The target was BolA-like protein 1 from the Colletotrichum spaethianum species complex.

Target sequence: MSSATPVEDAIRTKVTAAFSPTTLEIYNDSHLHSHHKAMAGSTSKETHFRLVITSEAFKSKMQSARHRMVYALLREEMAREGGIHALQLKTLTPEEEERQKAKKAAEAQSSEDSA

Starting nanobody, numbered sequentially along its chain: QVQLQESGGGLVQAGGSLRLSCAASGTISSFKFGGWYRQAPGKERELVAGISNNGITAYADSVKSRFTISRDNAKNTVYLQMNSLKPEDTAVYYCAAIEDLLGGDPYWGQGTQVTVSS

Folding the sequences together gives this model.
């Protein structure tokens, strides 16, 4: 059950403890990269992830700093054989998330009006 | 430099308790994340519990409700209280700490053996 996804479980545990996120989305995209014949011998199903993390811990930090914080937290999971090979990050403060939602809502309203 | 030293491991009967300690040189209040990993023979090292500099905790499902992580900033020490121990908890337990998430590799202790007999 949870042992079937040990890398995702580690990500969730560590990010929750370190960042106390108000949003945490974890996407395993490994299936998009497993179609090569050389991968026939590979058993890892947890190599490519996208994370969306919203946390007050990112306040007053540039995107590059936020990404380094997440990479440092997940170093063990990235370093080991069969671990995380690729990690894409979207890192927001709660204020940035609200502004992004408001901007998308305004753009959607403008598009509907012009239609 | 941060140096980590684990202590408190040993042999204990199933149902028993142990308290692991991880003493850090340097100020423990300066590191952003502390955690305990364990590794049983033939298995991958797994995260057991984590604690932030603010005291926020999280646990692996396999130890939830039985283990408690805590920290004492005045003593620069992180603890793992392990209750209701089972033979499956037998492993080498490692303390890890990340001083500054902006630039550092994690620091690791040398490990302490925990053996739970039936």
């Amino acid at each position: 059950m949870s042992s079937a996804t040990p890398v995702e479980d580690a990500i969730r545990t560590k990010v929750t403890a370190a960042f106390s996120p108000t949003t945490l989305e974890i996407y395993n995209d490994s299936h998009l990269h497993s179609h090569h014949k050389a991968m026939a011998g590979s058993t890892s199903k947890e190599t490519h992830f996208r994370l969306v993390i919203t946390s007050e811990a990112f306040k007053s930090k540039m995107q590059s700093a936020r990404h380094r914080m997440v990479y440092a937290l997940l170093r063990e999971e990235m370093a080991r054989e069969g671990g995380i090979h690729a990690l894409q990050l979207k890192t927001l403060t709660p204020e940035e998330e609200e502004r992004q939602k408001a901007k998308k809502a305004a753009e959607a309203q403008s598009s509907e009006d012009s239609a | 430099q941060v140096q980590l030293q684990e202590s408190g491991g040993g042999l204990v009967q199933a149902g028993g308790s142990l308290r692991l300690s991880c003493a850090a040189s340097g100020t423990i209040s300066s590191f952003k994340f502390g955690g305990w990993y364990r590794q049983a023979p033939g298995k991958e090292r797994e995260l057991v519990a984590g604690i932030s500099n603010n005291g926020i905790t999280a646990y692996a499902d396999s130890v939830k409700s039985r283990f408690t992580i805590s920290r004492d900033n005045a003593k620069n020490t992180v603890y793992l209280q392990m209750n209701s121990l089972k033979p499956e908890d037998t492993a080498v337990y490692y303390c890890a700490a990340i001083e500054d998430l902006l630039g550092g590799d994690p620091y690791w202790g040398q490990g302490t053996q925990v053996t739970v007999s039936s």

All structures and binding changes described here were computational predictions, not experimental observations.

## Trial 1: positions 98 and 101

Against the target, Ile98→Val with Leu101→Tyr made for a worse predicted binder. In the starting design, the first baseline, both CDR3 residues met a hydrophobic patch on the target: Ile98 lay against Leu73, and Leu101 against Phe19, Met69 and Leu73. The variant could not be placed reliably, so its contacts were unknown. The bulkier, more polar tyrosine may have fitted the patch poorly.

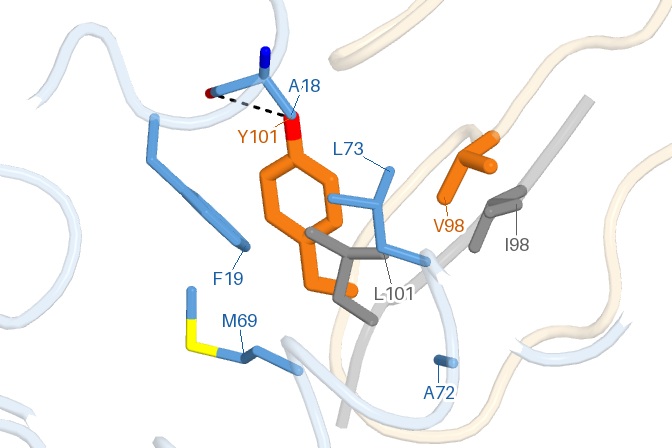
Leu101→Tyr and Ile98→Val near target Phe19, Met69 and Leu73, with old side chains gray, new ones orange and target residues blue. Throughout, dashed lines are the polar contacts of just the one model drawn; the text goes by what most predictions agree on, which may be fewer bonds.

## Trial 2: positions 56 and 102

The variant carrying Ile56→Asn and Leu102→Ser was expected to bind more tightly than the baseline, and it replaced it. In CDR2, Ile56 had rested on target Ala17, whereas the amide of Asn56 hydrogen-bonded to Ser20 in a target loop. In CDR3, Ser102 gave up leucine's contacts with target Ala65 and Met69 and only grazed Arg68, while binder Gly103 gained a backbone hydrogen bond to target Arg75. The new hydrogen bonds may have outweighed the lost packing.

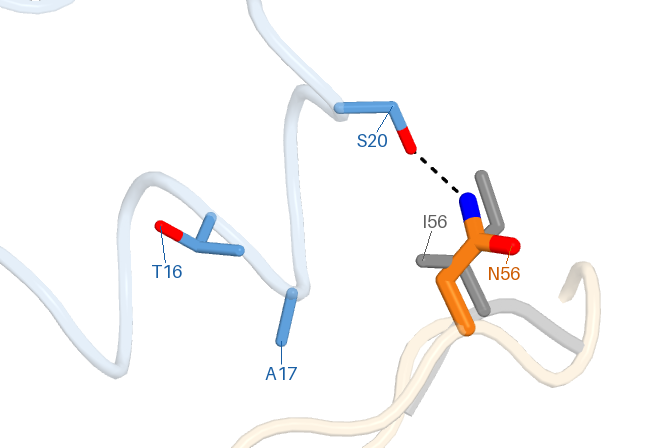
Ile56→Asn beside target Thr16, Ala17 and Ser20.

## Trial 3: positions 30 and 106

With Ser30→Arg and Pro106→Trp in place, the baseline was predicted to be outperformed, and both were carried forward. Neither residue at CDR1 position 30 kept steady contact with the target. In CDR3, Pro106 had touched only target Arg75, but Trp106 also reached Lys14 and Leu73 and hydrogen-bonded to the backbone of Ala72. Its broad ring and NH donor made it the likelier contributor. Nearby, binder Phe33 gained target Ala18, binder Ile98 moved from Leu73 to Ala72, and the backbone bond to Arg75 passed from binder Gly103 to Gly104.

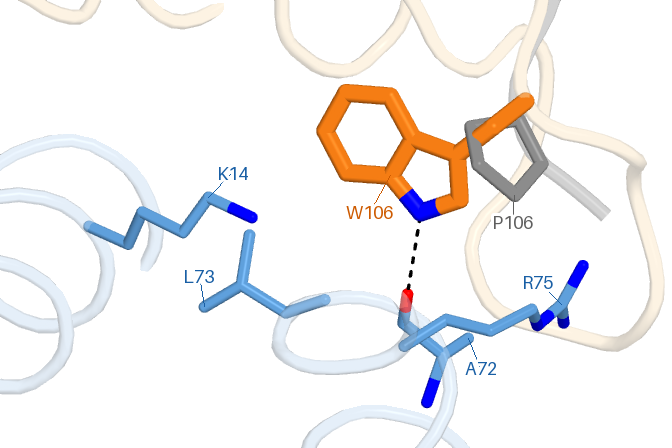
Pro106→Trp among target Lys14, Ala72, Leu73 and Arg75.

## Trial 4: positions 98 and 101

For Ile98→Val with Leu101→Met, the model expected binding to fall, so the baseline stayed. The shorter Val98 lost its contact with target Ala72. Met101 still met Phe19, Met69 and Leu73, but it too missed Ala72, which Leu101 reached in this baseline. Both substitutions were hydrophobic, suggesting that shape mattered as well as chemistry.

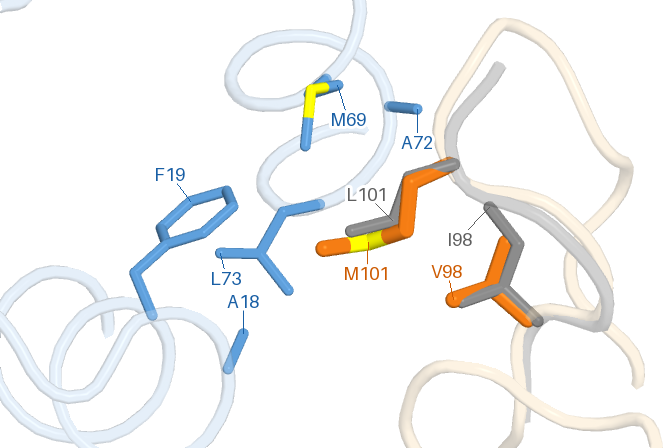
Leu101→Met and Ile98→Val near target Phe19, Met69, Ala72 and Leu73.

## Trial 5: positions 105 and 106

In the computational screen, Asp105→Glu with Trp106→His was predicted to weaken binding greatly. Asp105 in CDR3 had formed a salt bridge with target Arg75, and the variant had no dependable placement. Glutamate kept the charge but added length, while histidine offered a smaller, more polar ring. Either could have unsettled the fit around Arg75.

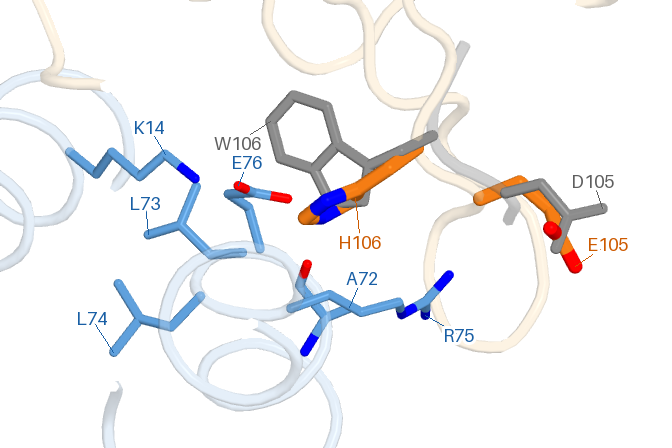
Trp106→His and Asp105→Glu, laid onto the baseline's pose, near target Ala72, Leu73 and Arg75.

## Trial 6: positions 56 and 106

Asn56→Ile with Trp106→Lys made for a far worse predicted binder, and its position on the target was uncertain. Isoleucine could not reproduce asparagine's side-chain hydrogen bond to target Ser20. Lysine replaced a broad ring with a positive charge where the target presented Lys14 and Arg75, so repulsion was also plausible.

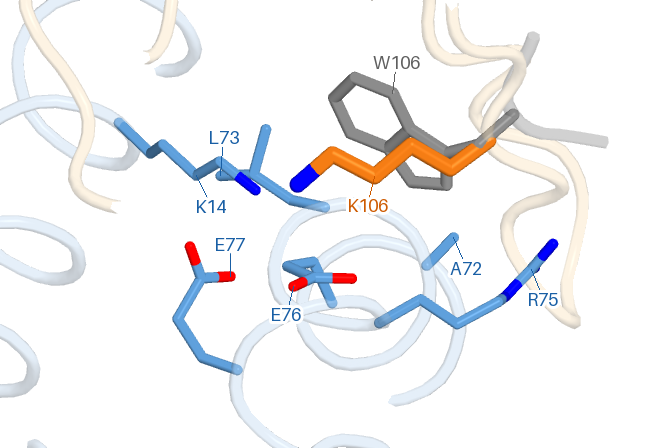
Trp106→Lys, laid onto the baseline's pose, near target Lys14, Leu73 and Arg75.

## Trial 7: positions 59 and 106

The Tyr59→Asn and Trp106→Met variant was expected to bind about as well as the baseline, which was retained. CDR2 position 59 only brushed target Thr13 either way. Met106 traded tryptophan's contacts for one with target Glu76, and binder Ile98 shifted from Ala72 to Leu73. Binder Phe33 and Tyr37 lost packing against Ala18 and Lys14 respectively, and binder Asp61 approached the like-charged target Asp9. These contacts did not explain the even result, but another sizeable nonpolar residue seemed tolerable at 106.

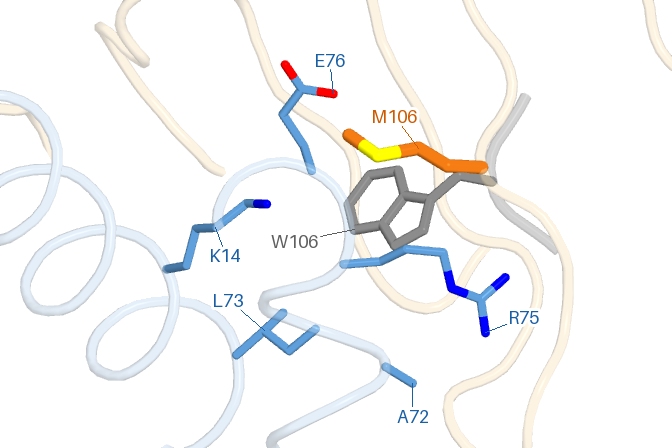
Trp106→Met near target Leu73, Arg75 and Glu76.

## Trial 8: positions 32 and 102

With Lys32→Gln and Ser102→Leu, the model had the variant outperforming the baseline, and it became the new one. CDR1 position 32 made no lasting contact before or after, and Ser102 had made none in the outgoing baseline. The restored Leu102 lay against target Lys61, Ala65, Arg68 and Met69; the long stems of lysine and arginine can offer nonpolar surface despite their charged tips.

This packing probably outweighed the loss of the binder's Ile98 contact with Ala72, Gly104 bond to Arg75 and Trp106 contact with Lys14. It also hinted that Asn56 had driven the gain in trial 2, although neither trial isolated a substitution.

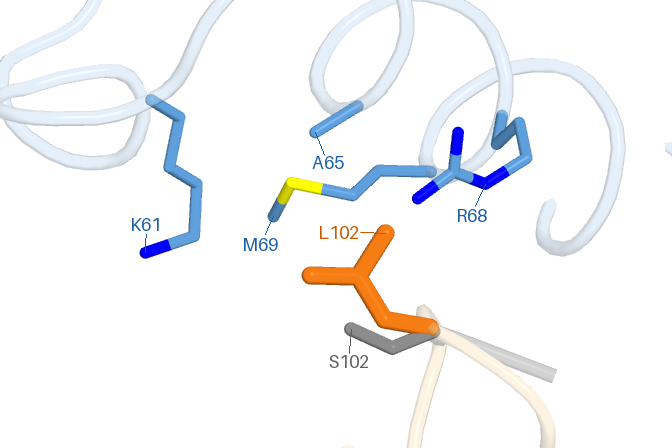
Ser102→Leu against target Lys61, Ala65, Arg68 and Met69.

## Trial 9: positions 50 and 102

For Gly50→Arg with Leu102→Val, predicted binding fell sharply, and no reliable complex emerged. Gly50 in CDR2 had sat just within reach of target Ala17, perhaps leaving little room for arginine. Valine may have shortened the reach of position 102, but serine had been tolerated there, which cast more suspicion on Arg50.

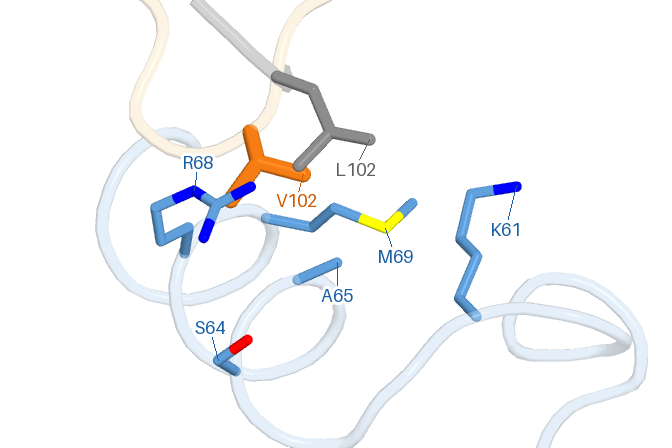
Leu102→Val, laid onto the baseline's pose, near target Lys61, Ala65, Arg68 and Met69.

## Trial 10: positions 102 and 104

Leu102→Pro with Gly104→Arg was predicted to weaken binding severely, with no trustworthy placement. Proline removed the leucine that covered target Ala65 and Met69 and may have constrained CDR3. Arginine put a positive charge where flexible Gly104 had skimmed target Arg75, a possible second penalty.

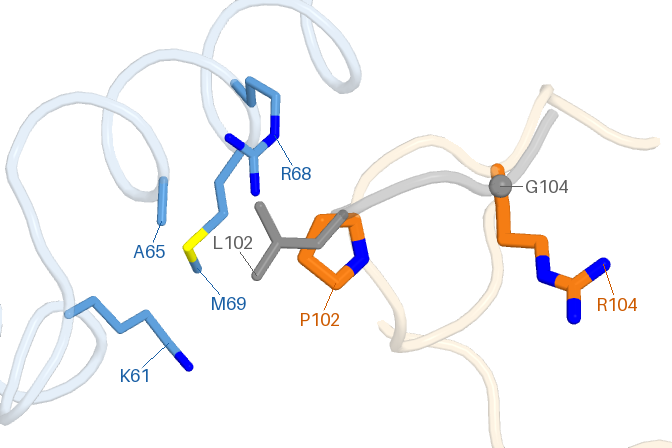
Leu102→Pro and Gly104→Arg, with target Lys61, Ala65, Arg68 and Met69.

## Trial 11: positions 33 and 105

Phe33→Lys with Asp105→Glu gave a much poorer predicted binder, whose contacts could not be established. Phe33 in CDR1 had bridged two target helices, touching Lys14, Ala17 and Ala18 on one and Leu73 on the other. Lysine probably suited this largely nonpolar site badly, especially beside Lys14. However, Glu105 had also appeared in trial 5, so disturbance of the Arg75 salt bridge remained a possibility.

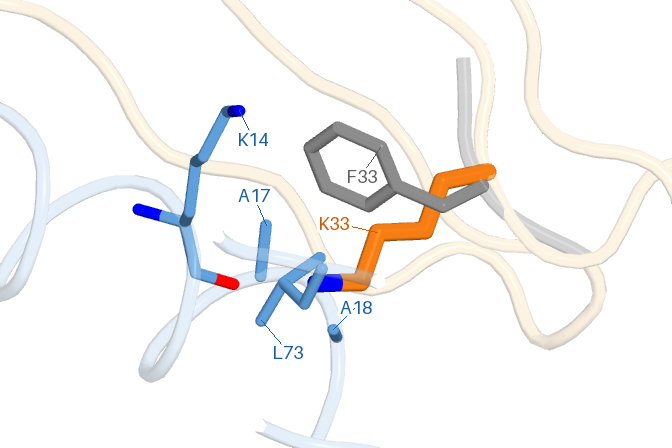
Phe33→Lys, laid onto the baseline's pose, near target Lys14, Ala17, Ala18 and Leu73.

## Trial 12: positions 59 and 101

The Tyr59→Phe and Leu101→Val variant was expected to bind far less tightly than the baseline. Leu101 had spanned target Phe19, Met69, Ala72 and Leu73, but Val101 kept only Met69, and binder Leu102 lost Arg68. Phe59 gained a backbone hydrogen bond to target Thr13, and binder Trp106 regained Lys14. Those gains apparently could not offset an underfilled hydrophobic patch.

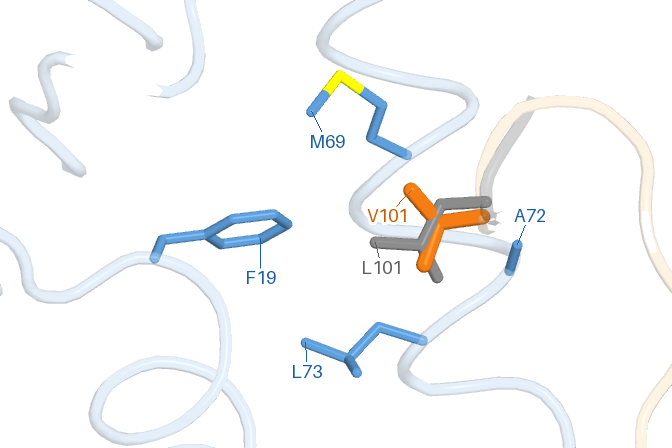
Leu101→Val near target Phe19, Met69, Ala72 and Leu73.

## Trial 13: positions 51 and 102

With Ile51→Tyr and Leu102→Trp, the baseline remained the better predicted binder. CDR2 position 51 stayed at the fringe of target Ala17. Trp102 retained target Ala65 and Arg68 but lost Lys61 and Met69, suggesting that a rigid ring followed this surface less well than leucine, despite its size.

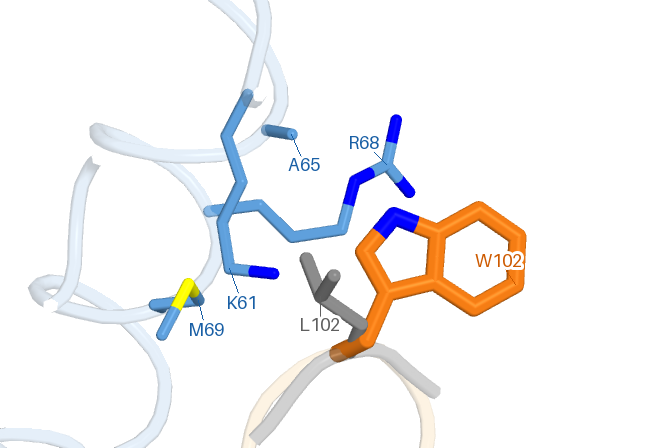
Leu102→Trp near target Lys61, Ala65, Arg68 and Met69.

## Trial 14: positions 98 and 106

For Ile98→Leu with Trp106→Asn, the model expected binding to drop steeply. Leu98 made firmer contact with target Ala72, but Asn106 merely brushed Ala72 and Arg75, losing tryptophan's packing and hydrogen bond. The binder's Asp105 salt bridge vanished, Leu101 lost Ala72 and Leu102 lost Arg68. A small polar residue at 106 may have left much of CDR3 unsupported.

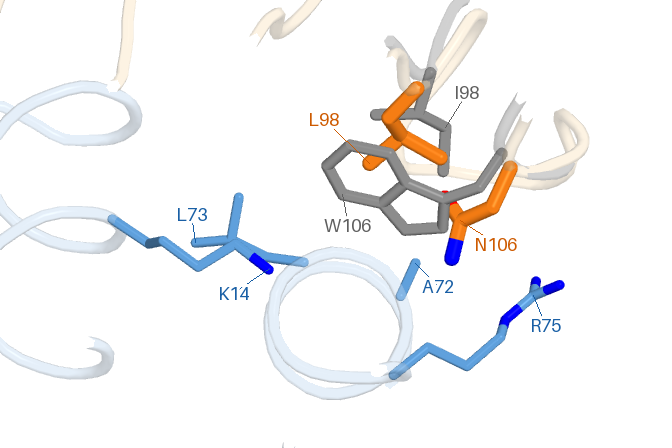
Trp106→Asn and Ile98→Leu near target Ala72, Leu73 and Arg75.

## Trial 15: positions 57 and 101

In the screen, Thr57→Ile with Leu101→Ala was predicted to weaken binding greatly. CDR2 position 57 remained marginal to target Ala17, while Ala101 held none of leucine's contacts. Binder Ile98 recovered Ala72 and Gly104 its backbone bond to Arg75, seemingly too little compensation. As with valine, a short side chain probably left the patch unfilled.

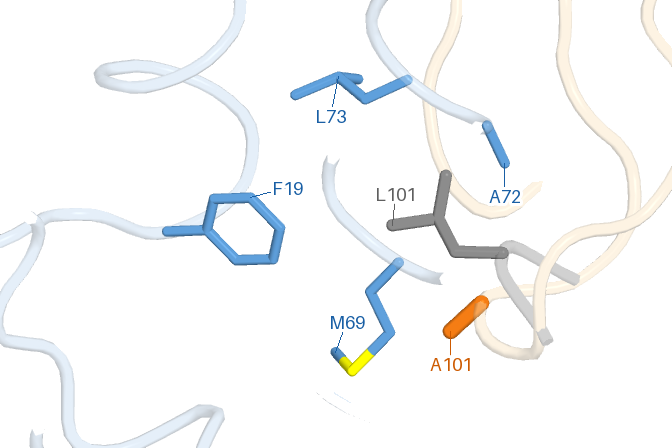
Leu101→Ala near target Phe19, Met69, Ala72 and Leu73.

## Trial 16: positions 50 and 56

Gly50→Asp with Asn56→His made for a far worse predicted binder that could not be positioned with confidence. Histidine may have missed the geometry of asparagine's hydrogen bond to target Ser20. Aspartate brought bulk and charge close to target Ala17, echoing the possible crowding by arginine in trial 9.

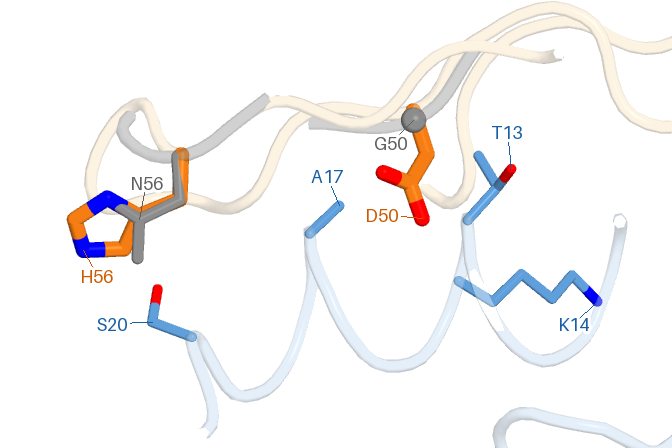
Asn56→His and Gly50→Asp, laid onto the baseline's pose, near target Ala17 and Ser20.

## Trial 17: positions 34 and 52

The Gly34→Phe and Ser52→Thr variant was expected to bind less tightly than the baseline. In CDR2, Thr52 pressed against target Ala17 and Ala18, which serine had only grazed, but binder Phe33 lost Ala17. CDR1 position 34 had no steady target contact in either form. Threonine may have displaced Phe33, or the new ring may have disturbed the nanobody itself.

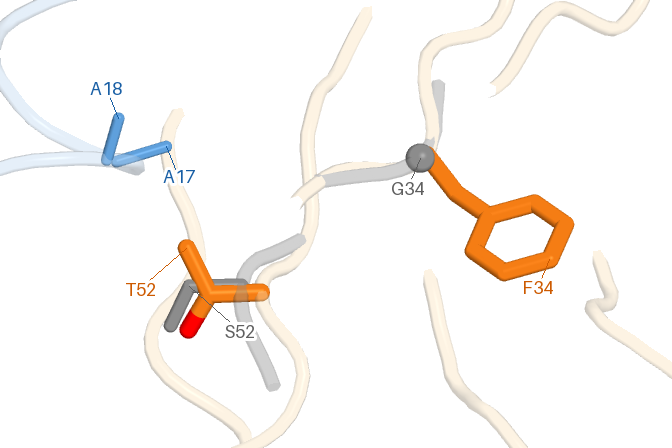
Ser52→Thr and Gly34→Phe, with target Ala17 and Ala18.

## Trial 18: positions 33 and 52

With Phe33→Trp and Ser52→Asp, the baseline stayed by far the better predicted binder, and the variant's placement was unresolved. Tryptophan may have been too large for phenylalanine's site between target Lys14 and Leu73. Aspartate introduced a charge beside Ala17 and Ala18, whose side chains could not pair with it.

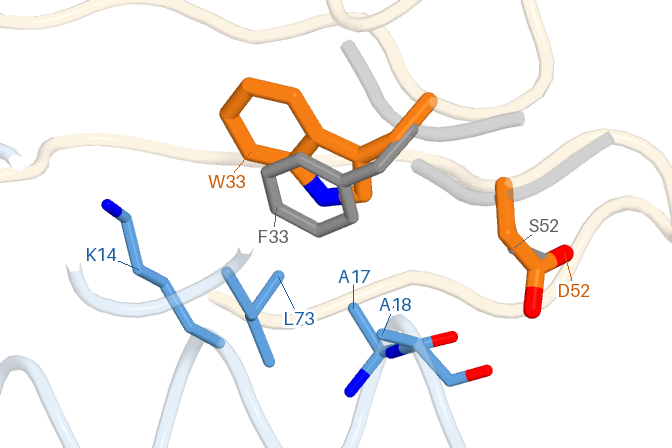
Phe33→Trp and Ser52→Asp, laid onto the baseline's pose, near target Lys14, Ala17, Ala18 and Leu73.

## The resulting design

The best design came from trial 8. It carried Ser30→Arg, Lys32→Gln, Ile56→Asn and Pro106→Trp, had a confidently modelled interface, and was predicted to bind far better than the start.

Final sequence: QVQLQESGGGLVQAGGSLRLSCAASGTISRFQFGGWYRQAPGKERELVAGISNNGNTAYADSVKSRFTISRDNAKNTVYLQMNSLKPEDTAVYYCAAIEDLLGGDWYWGQGTQVTVSS

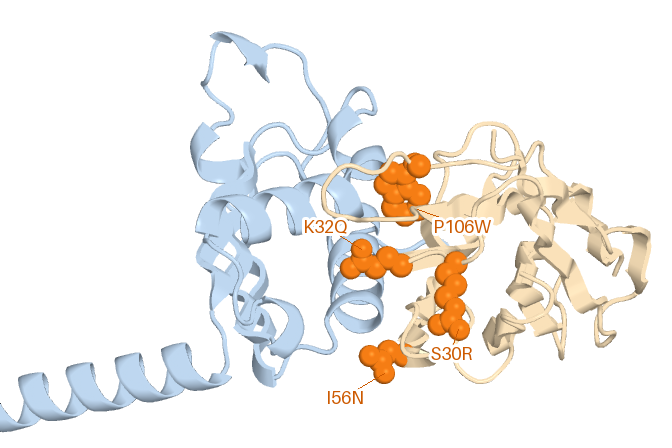
The final complex, with the target pale blue, the binder pale orange and side chains differing from the start as orange spheres.

The predictions favored well-fitted hydrophobic side chains on the target's helices: binder Leu101 over Phe19, Met69, Ala72 and Leu73, Leu102 around Ala65 and Met69, and Phe33 between Ala17 and Leu73. Position 106 suited a large, mainly nonpolar residue, either tryptophan or methionine. The preferred polar partners were binder Asn56 for target Ser20 and Asp105 for Arg75. Framework contacts were never varied: Tyr37 with target Lys14, Glu76 and Glu77, Arg45 with Arg80, Leu47 with Thr13 and Lys14, and Trp108 with Glu76.

The predictions disfavored replacing Leu101 or Phe33, putting a small polar or charged residue at 106, adding charge at 50 or 52, and placing positive groups near target Lys14 or Arg75. Because every trial paired two substitutions, each of these preferences remained an inference.